A nanobody against a rhodanese-like domain-containing protein from Verrucomicrobiales

The starting design is a single-domain antibody whose three binding loops, CDR1 to CDR3, all reach the target. Its structures and every change in binding described here come from computer prediction, with no laboratory measurement behind them.

Target sequence: MKIIALLLSPLLVTLPVKAEPGKTKTGAIVHLNAREAAQLLIDKDEKKRPLIIDIRTSAEFREGHLEGARQIDFLEDDFSAKIRKLDRTRAYLIHCRSGGRSSHSLALWKKLGFKKVYHLDGGILAWEKARQPVIISKPR

Starting nanobody: EVQLVESGGGLVQTGDSLRLSCAASGSISDFYLWAWFRQAPGKQRELVARVFSETFTKYADFAKVRFTISRDTAKQTVYLQMSSLRPEDTAVYYCAVDEDFRRYWGQGTQVTVSS

In silico complex, binder last:
Amino acid sequence: MKIIALLLSPLLVTLPVKAEPGKTKTGAIVHLNAREAAQLLIDKDEKKRPLIIDIRTSAEFREGHLEGARQIDFLEDDFSAKIRKLDRTRAYLIHCRSGGRSSHSLALWKKLGFKKVYHLDGGILAWEKARQPVIISKPR
Amino acid sequence: EVQLVESGGGLVQTGDSLRLSCAASGSISDFYLWAWFRQAPGKQRELVARVFSETFTKYADFAKVRFTISRDTAKQTVYLQMSSLRPEDTAVYYCAVDEDFRRYWGQGTQVTVSS
Repeated sequence: MKIIALLLSPLLVTLPVKAEPGKTKTGAIVHLNAREAAQLLIDKDEKKRPLIIDIRTSAEFREGHLEGARQIDFLEDDFSAKIRKLDRTRAYLIHCRSGGRSSHSLALWKKLGFKKVYHLDGGILAWEKARQPVIISKPR
Repeated sequence: EVQLVESGGGLVQTGDSLRLSCAASGSISDFYLWAWFRQAPGKQRELVARVFSETFTKYADFAKVRFTISRDTAKQTVYLQMSSLRPEDTAVYYCAVDEDFRRYWGQGTQVTVSS
């Protein structure tokens, strides 16, 4: 009885995860769940890998963030100015804590004409719930 | 297009409480970020507190314990409840709101805290 349960558990854990960049294109915005986002970030084609923009506060970022993420605080008055300086031909994955701030920001990304923006639905909370890794970076 | 009117400032004594109000007007009001700033004589304008939507707040370190930002969506109004006021809180207090990624400012209300 115990041996059979162990064999089934490992097989269930190895179910394939397939990330498909957006089935329904609404301009440049593509919504992803955490599994889809994780798969996109390790895509064999390096050109398909988006740059990660974490729009949370500095305090939230210091407590843990996605590896390679750049932080741009949505709540600061220079948020739109910083987004305007980004290379609009690059692909970006944007997220906040739970998706509220990042969803609200989508109007700006559209207005500025970014070529490809992925939205991590449910933010870093969904990312962590899907057991995806976060790192803690010490400030320098 | 957007007009902000601050009220509730005045002269108070050290230890007093004061409640500032800022009412926004306009035909369309999709305000998502509300803030209070202050500017003391000879200093730069600084954040006091802000709130995104209904519940996501940030306070400056000097305000964390003594001040509370809140809003009334139905009245399009934001409040700053200030308690245990000190002379160093003397400043012009400004309301700010964001709409369509633009920031709008009020004219300010003077708060003076005497010893």

Numbering is sequential along each chain and follows no antibody scheme. The nanobody covers a target loop running from Phe74 to Asp77 and a helical stretch from Arg101 to Lys111. In CDR1, Tyr32 rests against target Phe74 and His104, and Leu33 against target Leu75. In CDR2, Arg50, Phe52 and Phe56 gather around that same leucine, with both rings also meeting target Arg101, while Lys58 pairs with target Glu76. In CDR3, Phe101 bridges the loop and helix, and Asp100 and Arg103 form salt bridges with target Lys111 and Asp77, respectively. Each candidate is compared with the reference, the best design so far.

Candidate 1. With valine in place of Leu33, leucine in place of Phe52 and glycine in place of Phe56, predicted affinity falls sharply. No reliable complex emerges. All three original side chains touch target Leu75, so shrinking them together probably removes much of its hydrophobic cover.

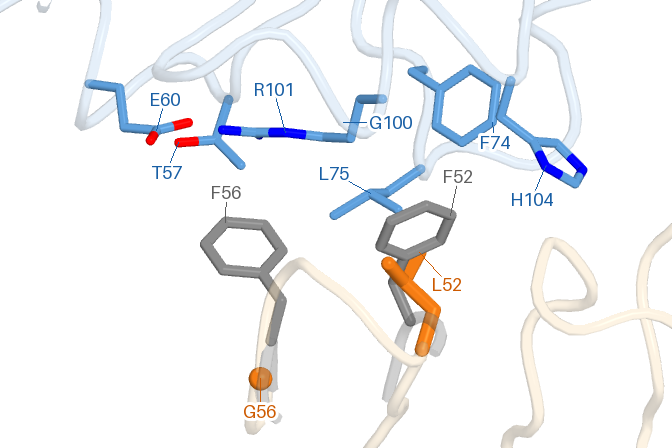
Leucine in place of Phe52 and glycine in place of Phe56, overlaid on the earlier pose near target Leu75 and Arg101, with old side chains gray, new ones orange and target residues blue. Only one of the repeated predictions is pictured each time, with dashes for its possible hydrogen bonds; the description keeps to bonds found in a majority of the models.

Candidate 2. Arginine in place of Tyr32, threonine in place of Leu33 and threonine in place of Phe52 are predicted to be strongly deleterious. The nanobody finds no convincing position. Charged or small polar groups may be poor substitutes for side chains that cover target Phe74, Leu75 and His104.

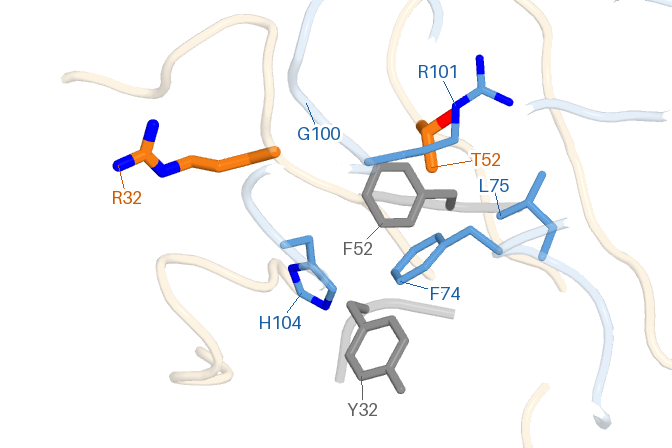
Threonine in place of Phe52 and arginine in place of Tyr32, near target Phe74, Leu75 and His104.

Candidate 3. For arginine in place of Tyr32 and methionine in place of Phe52, the predicted effect is strongly negative. Placement is again uncertain. Keeping Leu33 and a hydrophobic residue at 52 is not enough, which suggests that at least one of the rings against target Phe74 and His104 matters.

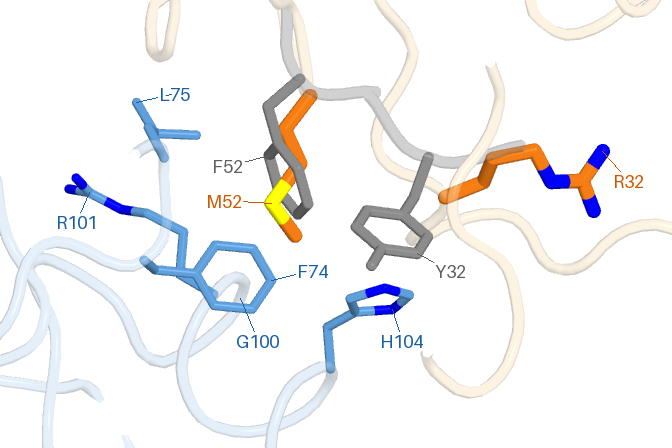
Methionine in place of Phe52 and arginine in place of Tyr32, near target Phe74 and His104.

Candidate 4. Tyrosine in place of Phe52, tyrosine in place of Phe56 and arginine in place of Asp98 are expected to enhance affinity. Both rings stay against target Leu75 and Arg101. Tyr52 adds hydrogen bonds to target His104 and the Arg101 backbone, and Tyr56 to target Glu60 and Arg101. Arg98 bonds to the backbone of target Phe74 and Glu76, where aspartate had no lasting contact. Together these gains seem to outweigh the losses, which include the Asp100 salt bridge to target Lys111. This becomes the reference.

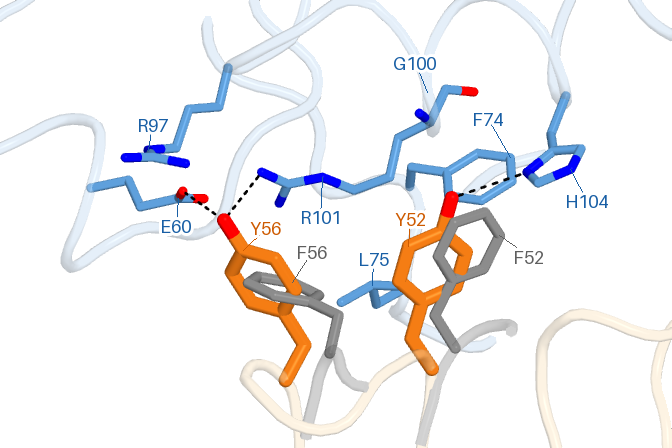
Tyrosine in place of both Phe52 and Phe56, near target Glu60, Leu75, Arg101 and His104.

Candidate 5. Threonine in place of Asp30, isoleucine in place of Arg50 and arginine in place of Phe101 are expected to reduce affinity greatly. The complex is left unresolved. Asp30 has no stable contact to lose, but isoleucine cannot reproduce Arg50's hydrogen bond to the target Leu75 backbone or its salt bridge with target Glu76. Arginine may also suit target Leu108 less well than phenylalanine does.

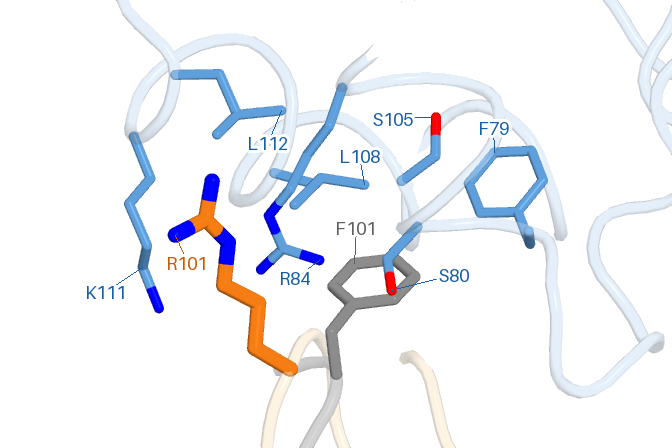
Arginine in place of Phe101, overlaid on the earlier pose near target Leu108 and Lys111.

Candidate 6. Asparagine in place of Tyr32 and glycine in place of Arg98 bring a steep fall in predicted affinity. No dependable arrangement is found. Losing both the ring against target Phe74 and His104 and the arginine's bonds to the target loop backbone is a plausible cause.

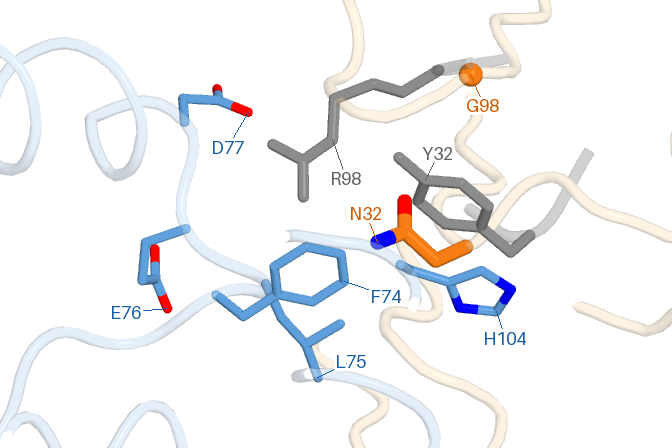
Glycine in place of Arg98 and asparagine in place of Tyr32, overlaid on the earlier pose near target Phe74, Glu76 and His104.

Candidate 7. Leucine in place of Tyr32 and glutamine in place of Tyr52 are predicted to be deleterious. Neither new side chain holds a contact, and the nanobody shifts, bringing its Phe31 against target Phe74 and His104. That this neighboring ring takes over suggests the patch favors a flat aromatic partner.

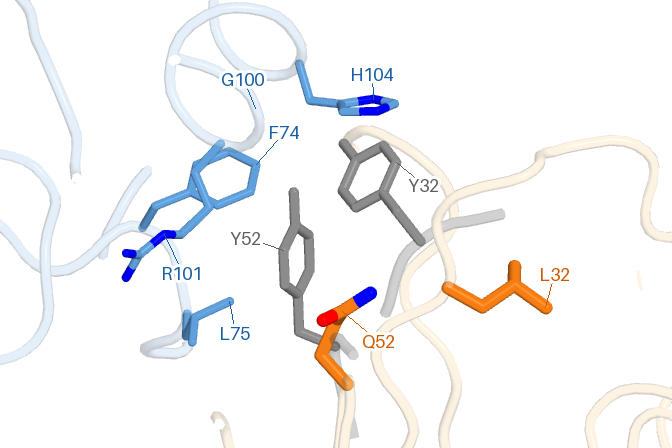
Glutamine in place of Tyr52 and leucine in place of Tyr32, near target Phe74, Leu75 and His104.

Candidate 8. With leucine in place of Tyr56, isoleucine in place of Arg98 and asparagine in place of Asp100, the predicted effect is strongly negative. Leu56 still meets target Leu75 and Arg101 but makes no hydrogen bonds. Ile98 lets go of the target loop, and Asn100 loses a faint contact with target Ala107. Nonpolar contact alone seems insufficient here.

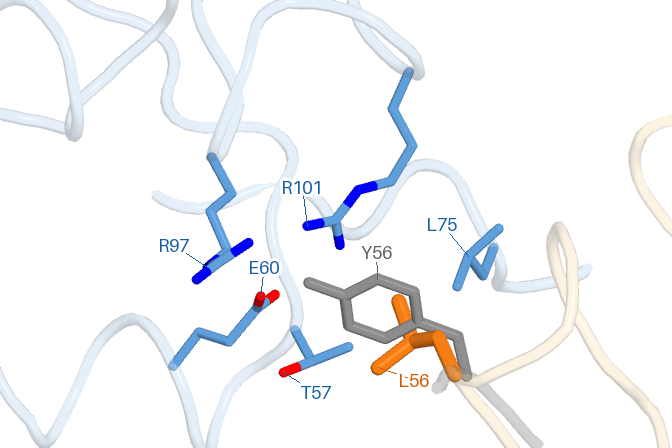
Leucine in place of Tyr56, near target Glu60, Leu75 and Arg101.

Candidate 9. Leucine in place of Arg50, arginine in place of Tyr52 and valine in place of Asp100 are predicted to be highly deleterious. The binding geometry is uncertain. The replacements remove a positive charge that pairs with target Glu76 and add one near target Arg101, where it may be repelled.

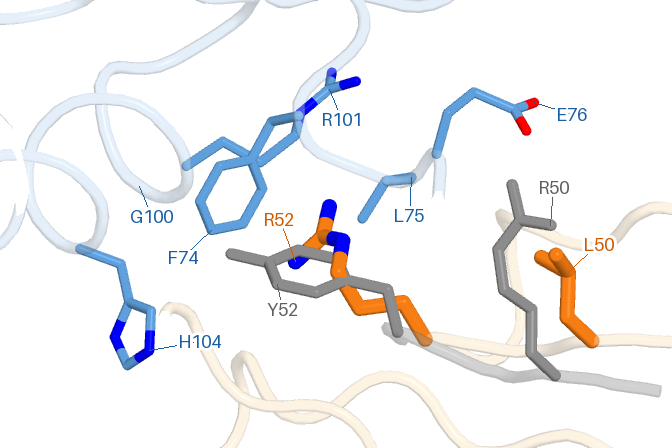
Arginine in place of Tyr52 and leucine in place of Arg50, near target Leu75, Glu76 and Arg101.

Candidate 10. Given phenylalanine in place of Tyr32, threonine in place of Tyr56 and phenylalanine in place of Arg98, predicted affinity falls far below the reference. No trustworthy complex results. Position 32 keeps a ring, but threonine is probably too short to reach target Glu60, and a phenylalanine side chain cannot hydrogen-bond to the target loop.

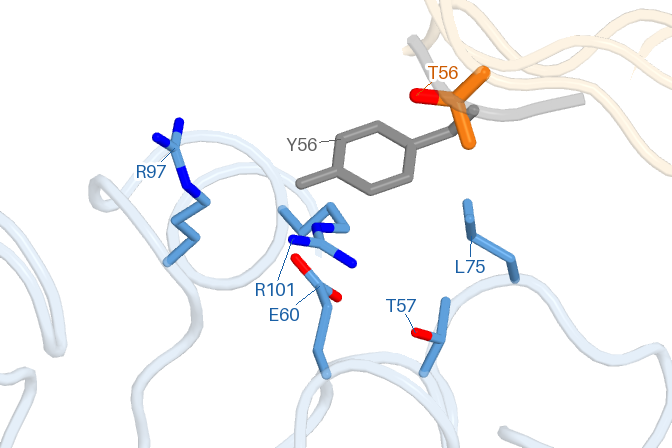
Threonine in place of Tyr56, overlaid on the earlier pose near target Glu60, Leu75 and Arg101.

Candidate 11. With isoleucine in place of Leu33, serine in place of Asp100 and tyrosine in place of Phe101, predicted affinity rises. Ile33 firms up a marginal contact with target Leu75. Ser100 brushes several target residues, including Phe74, Ser105 and Leu108, and Tyr101 extends the ring's contact from target Leu108 to Ala107 and Lys111. Arg98 gains a bond to the target Leu75 backbone and a salt bridge with target Asp77, although Tyr52 loses its backbone bond. The small, neutral serine may let CDR3 settle closer. All three replacements enter the reference.

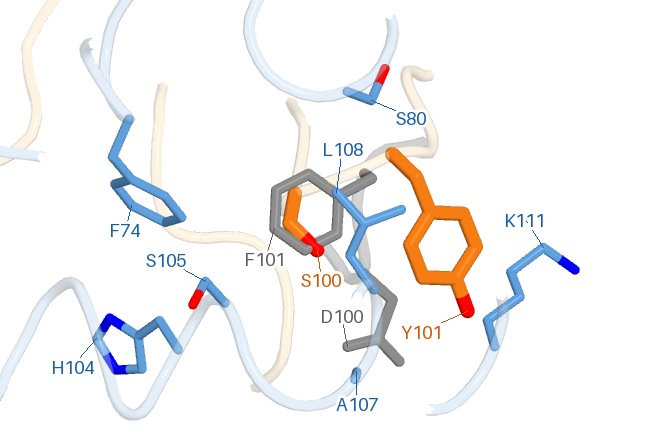
Tyrosine in place of Phe101 and serine in place of Asp100, near target Ser105, Ala107, Leu108 and Lys111.

Candidate 12. Leucine in place of Tyr52 and arginine in place of Ser100 are expected to reduce affinity severely. The nanobody cannot be placed reliably. Leucine cannot keep the hydrogen bond to target His104, and arginine may be too bulky for the space serine occupies.

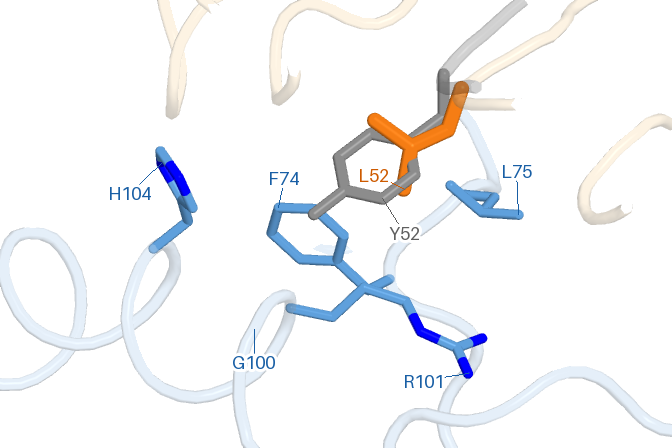
Leucine in place of Tyr52, near target Leu75, Arg101 and His104.

Candidate 13. For glutamate in place of Arg50, leucine in place of Tyr52 and aspartate in place of Tyr101, the predicted effect is heavily negative. No credible complex forms. Glutamate would face the like charge of target Glu76, while both rings that lie against the target helix are gone.

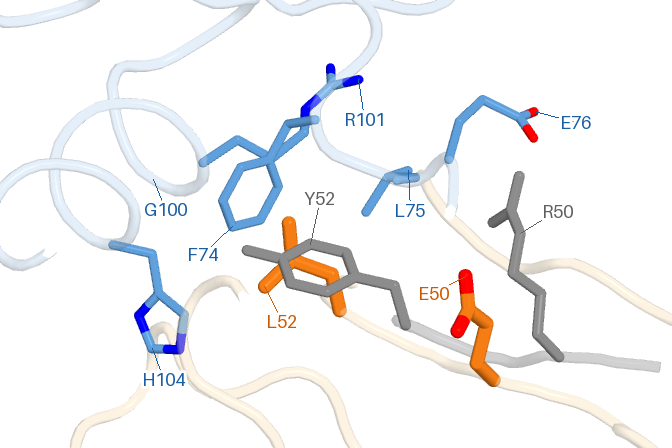
Leucine in place of Tyr52 and glutamate in place of Arg50, near target Leu75, Glu76 and His104.

Candidate 14. Leucine in place of Arg50, aspartate in place of Tyr56 and methionine in place of Tyr101 are predicted to be deleterious. Leu50 keeps only the nonpolar contact with target Leu75, Asp56 disengages, and Met101 retains target Leu108 and Lys111 but not Ala107. A salt bridge from Lys58 to target Asp73 and the restored Tyr52 backbone bond apparently do not compensate.

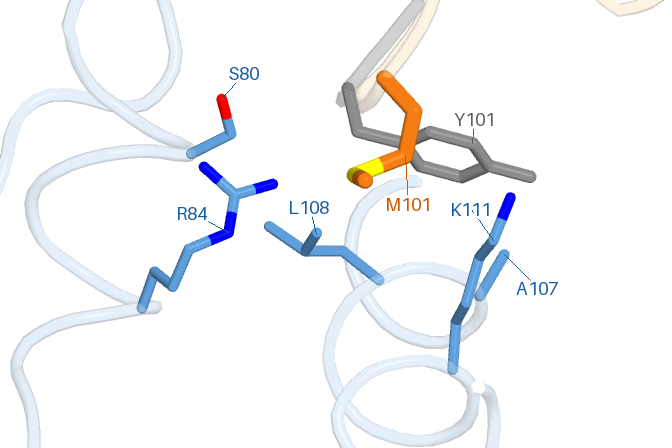
Methionine in place of Tyr101, near target Ala107, Leu108 and Lys111.

Candidate 15. With leucine in place of Tyr32, alanine in place of Ile33 and phenylalanine in place of Tyr56, predicted affinity falls steeply. Leu32 only grazes target His104, and both Ala33 and Phe56 lose target Leu75. Phe56 still lies against target Glu60 and Arg101 but lacks the hydroxyl to bond with them. Arg98 also loses its salt bridge, so the loosening seems to spread despite a new bond from Ser100 to the target His104 backbone.

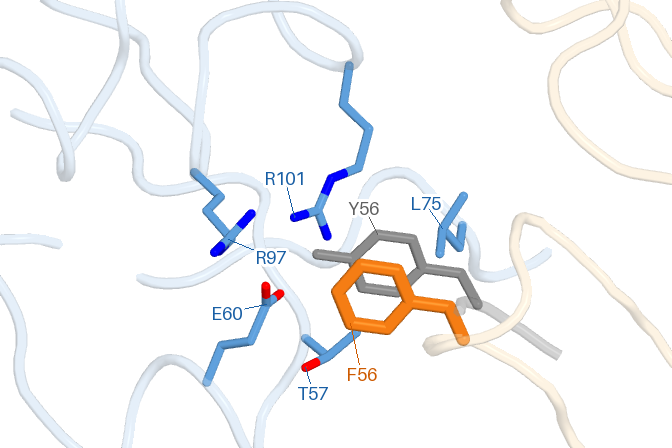
Phenylalanine in place of Tyr56, near target Glu60, Leu75 and Arg101.

Candidate 16. Leucine in place of Tyr32, proline in place of Arg50 and glycine in place of Arg103 are predicted to be strongly deleterious. The complex is poorly defined. The arginines' salt bridges to target Glu76 and Asp77 are no longer possible, and proline may distort the nanobody's backbone.

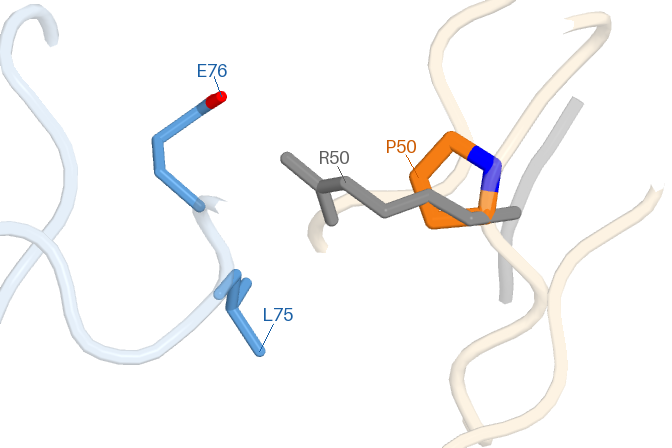
Proline in place of Arg50, overlaid on the earlier pose near target Leu75 and Glu76.

Candidate 17. Methionine in place of Ser100 and phenylalanine in place of Arg103 are expected to reduce affinity substantially. Phe103 touches target Asp77 but cannot pair with its charge. Met100 meets target Ala107 and Leu108, while Tyr101 loses Ala107, Tyr32 loses target His104 and Arg98 loses its bond to the target Leu75 backbone. The larger residues may be displacing their neighbors.

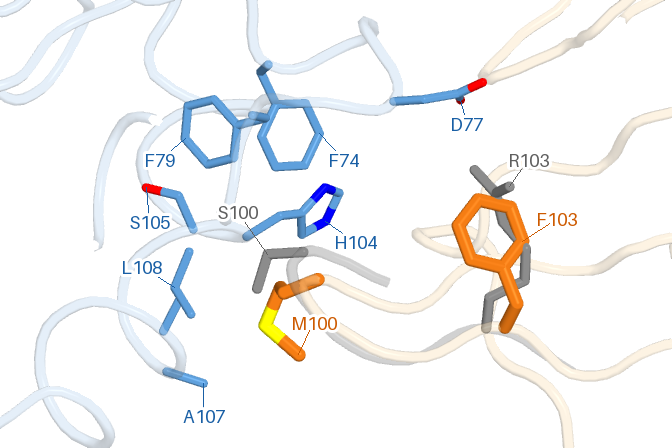
Methionine in place of Ser100 and phenylalanine in place of Arg103, near target Asp77, Ala107 and Leu108.

Candidate 18. For glycine in place of Glu99 and lysine in place of Arg103, the predicted effect is positive. Lysine keeps the salt bridge with target Asp77, and position 99 has no lasting contact before or after, so these contacts do not explain the gain. Glycine might relax CDR3 or remove an unhelpful negative charge. Both replacements are kept.

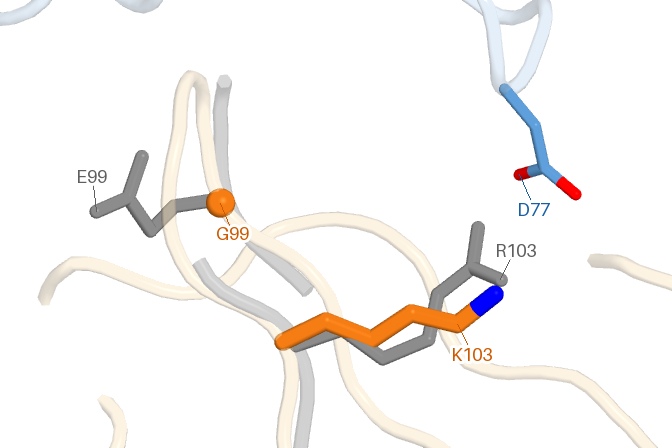
Lysine in place of Arg103 and glycine in place of Glu99, with target Asp77.

Candidate 18, which carries the replacements from candidates 4 and 11, is the best design overall. Its interface is modelled with confidence, and its predicted affinity is far above that of the start.

Final nanobody: EVQLVESGGGLVQTGDSLRLSCAASGSISDFYIWAWFRQAPGKQRELVARVYSETYTKYADFAKVRFTISRDTAKQTVYLQMSSLRPEDTAVYYCAVRGSYRKYWGQGTQVTVSS

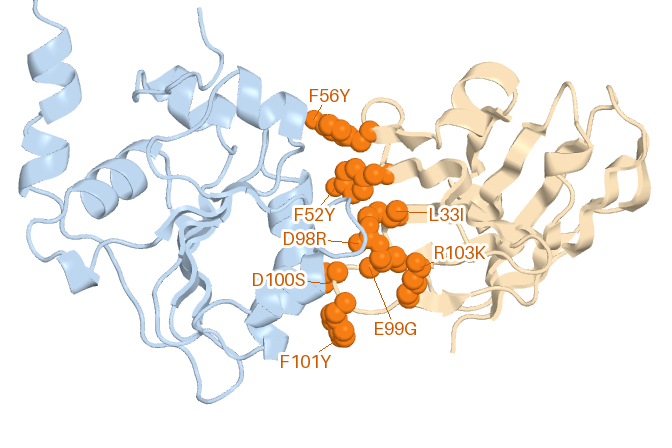
The final complex, with the target pale blue, the nanobody pale orange and side chains that differ from the start as orange spheres.

Every candidate combines replacements, so individual preferences are inferred. The predictions favor enclosing target Leu75 with the nanobody's Ile33, Arg50, Tyr52 and Tyr56. Tyrosine suits 52 and 56, apparently because it offers both a ring and hydrogen bonds, to target His104 from 52 and to target Glu60 and Arg101 from 56. Tyr32 adds another ring against target His104.

Along the acidic target loop, the predictions favor positive side chains: Arg50 and Lys58 for target Glu76, and Arg98 and Lys103 for target Asp77, with both arginines also bonding to the target Leu75 backbone. Against the target helix around Leu108, they favor a small serine at 100 and a broad tyrosine at 101, with glycine at 99. They disfavor stripping the rings from 32, 52, 56 or 101, shrinking 33, putting a large side chain at 100, and removing the positive charge at 50, 98 or 103.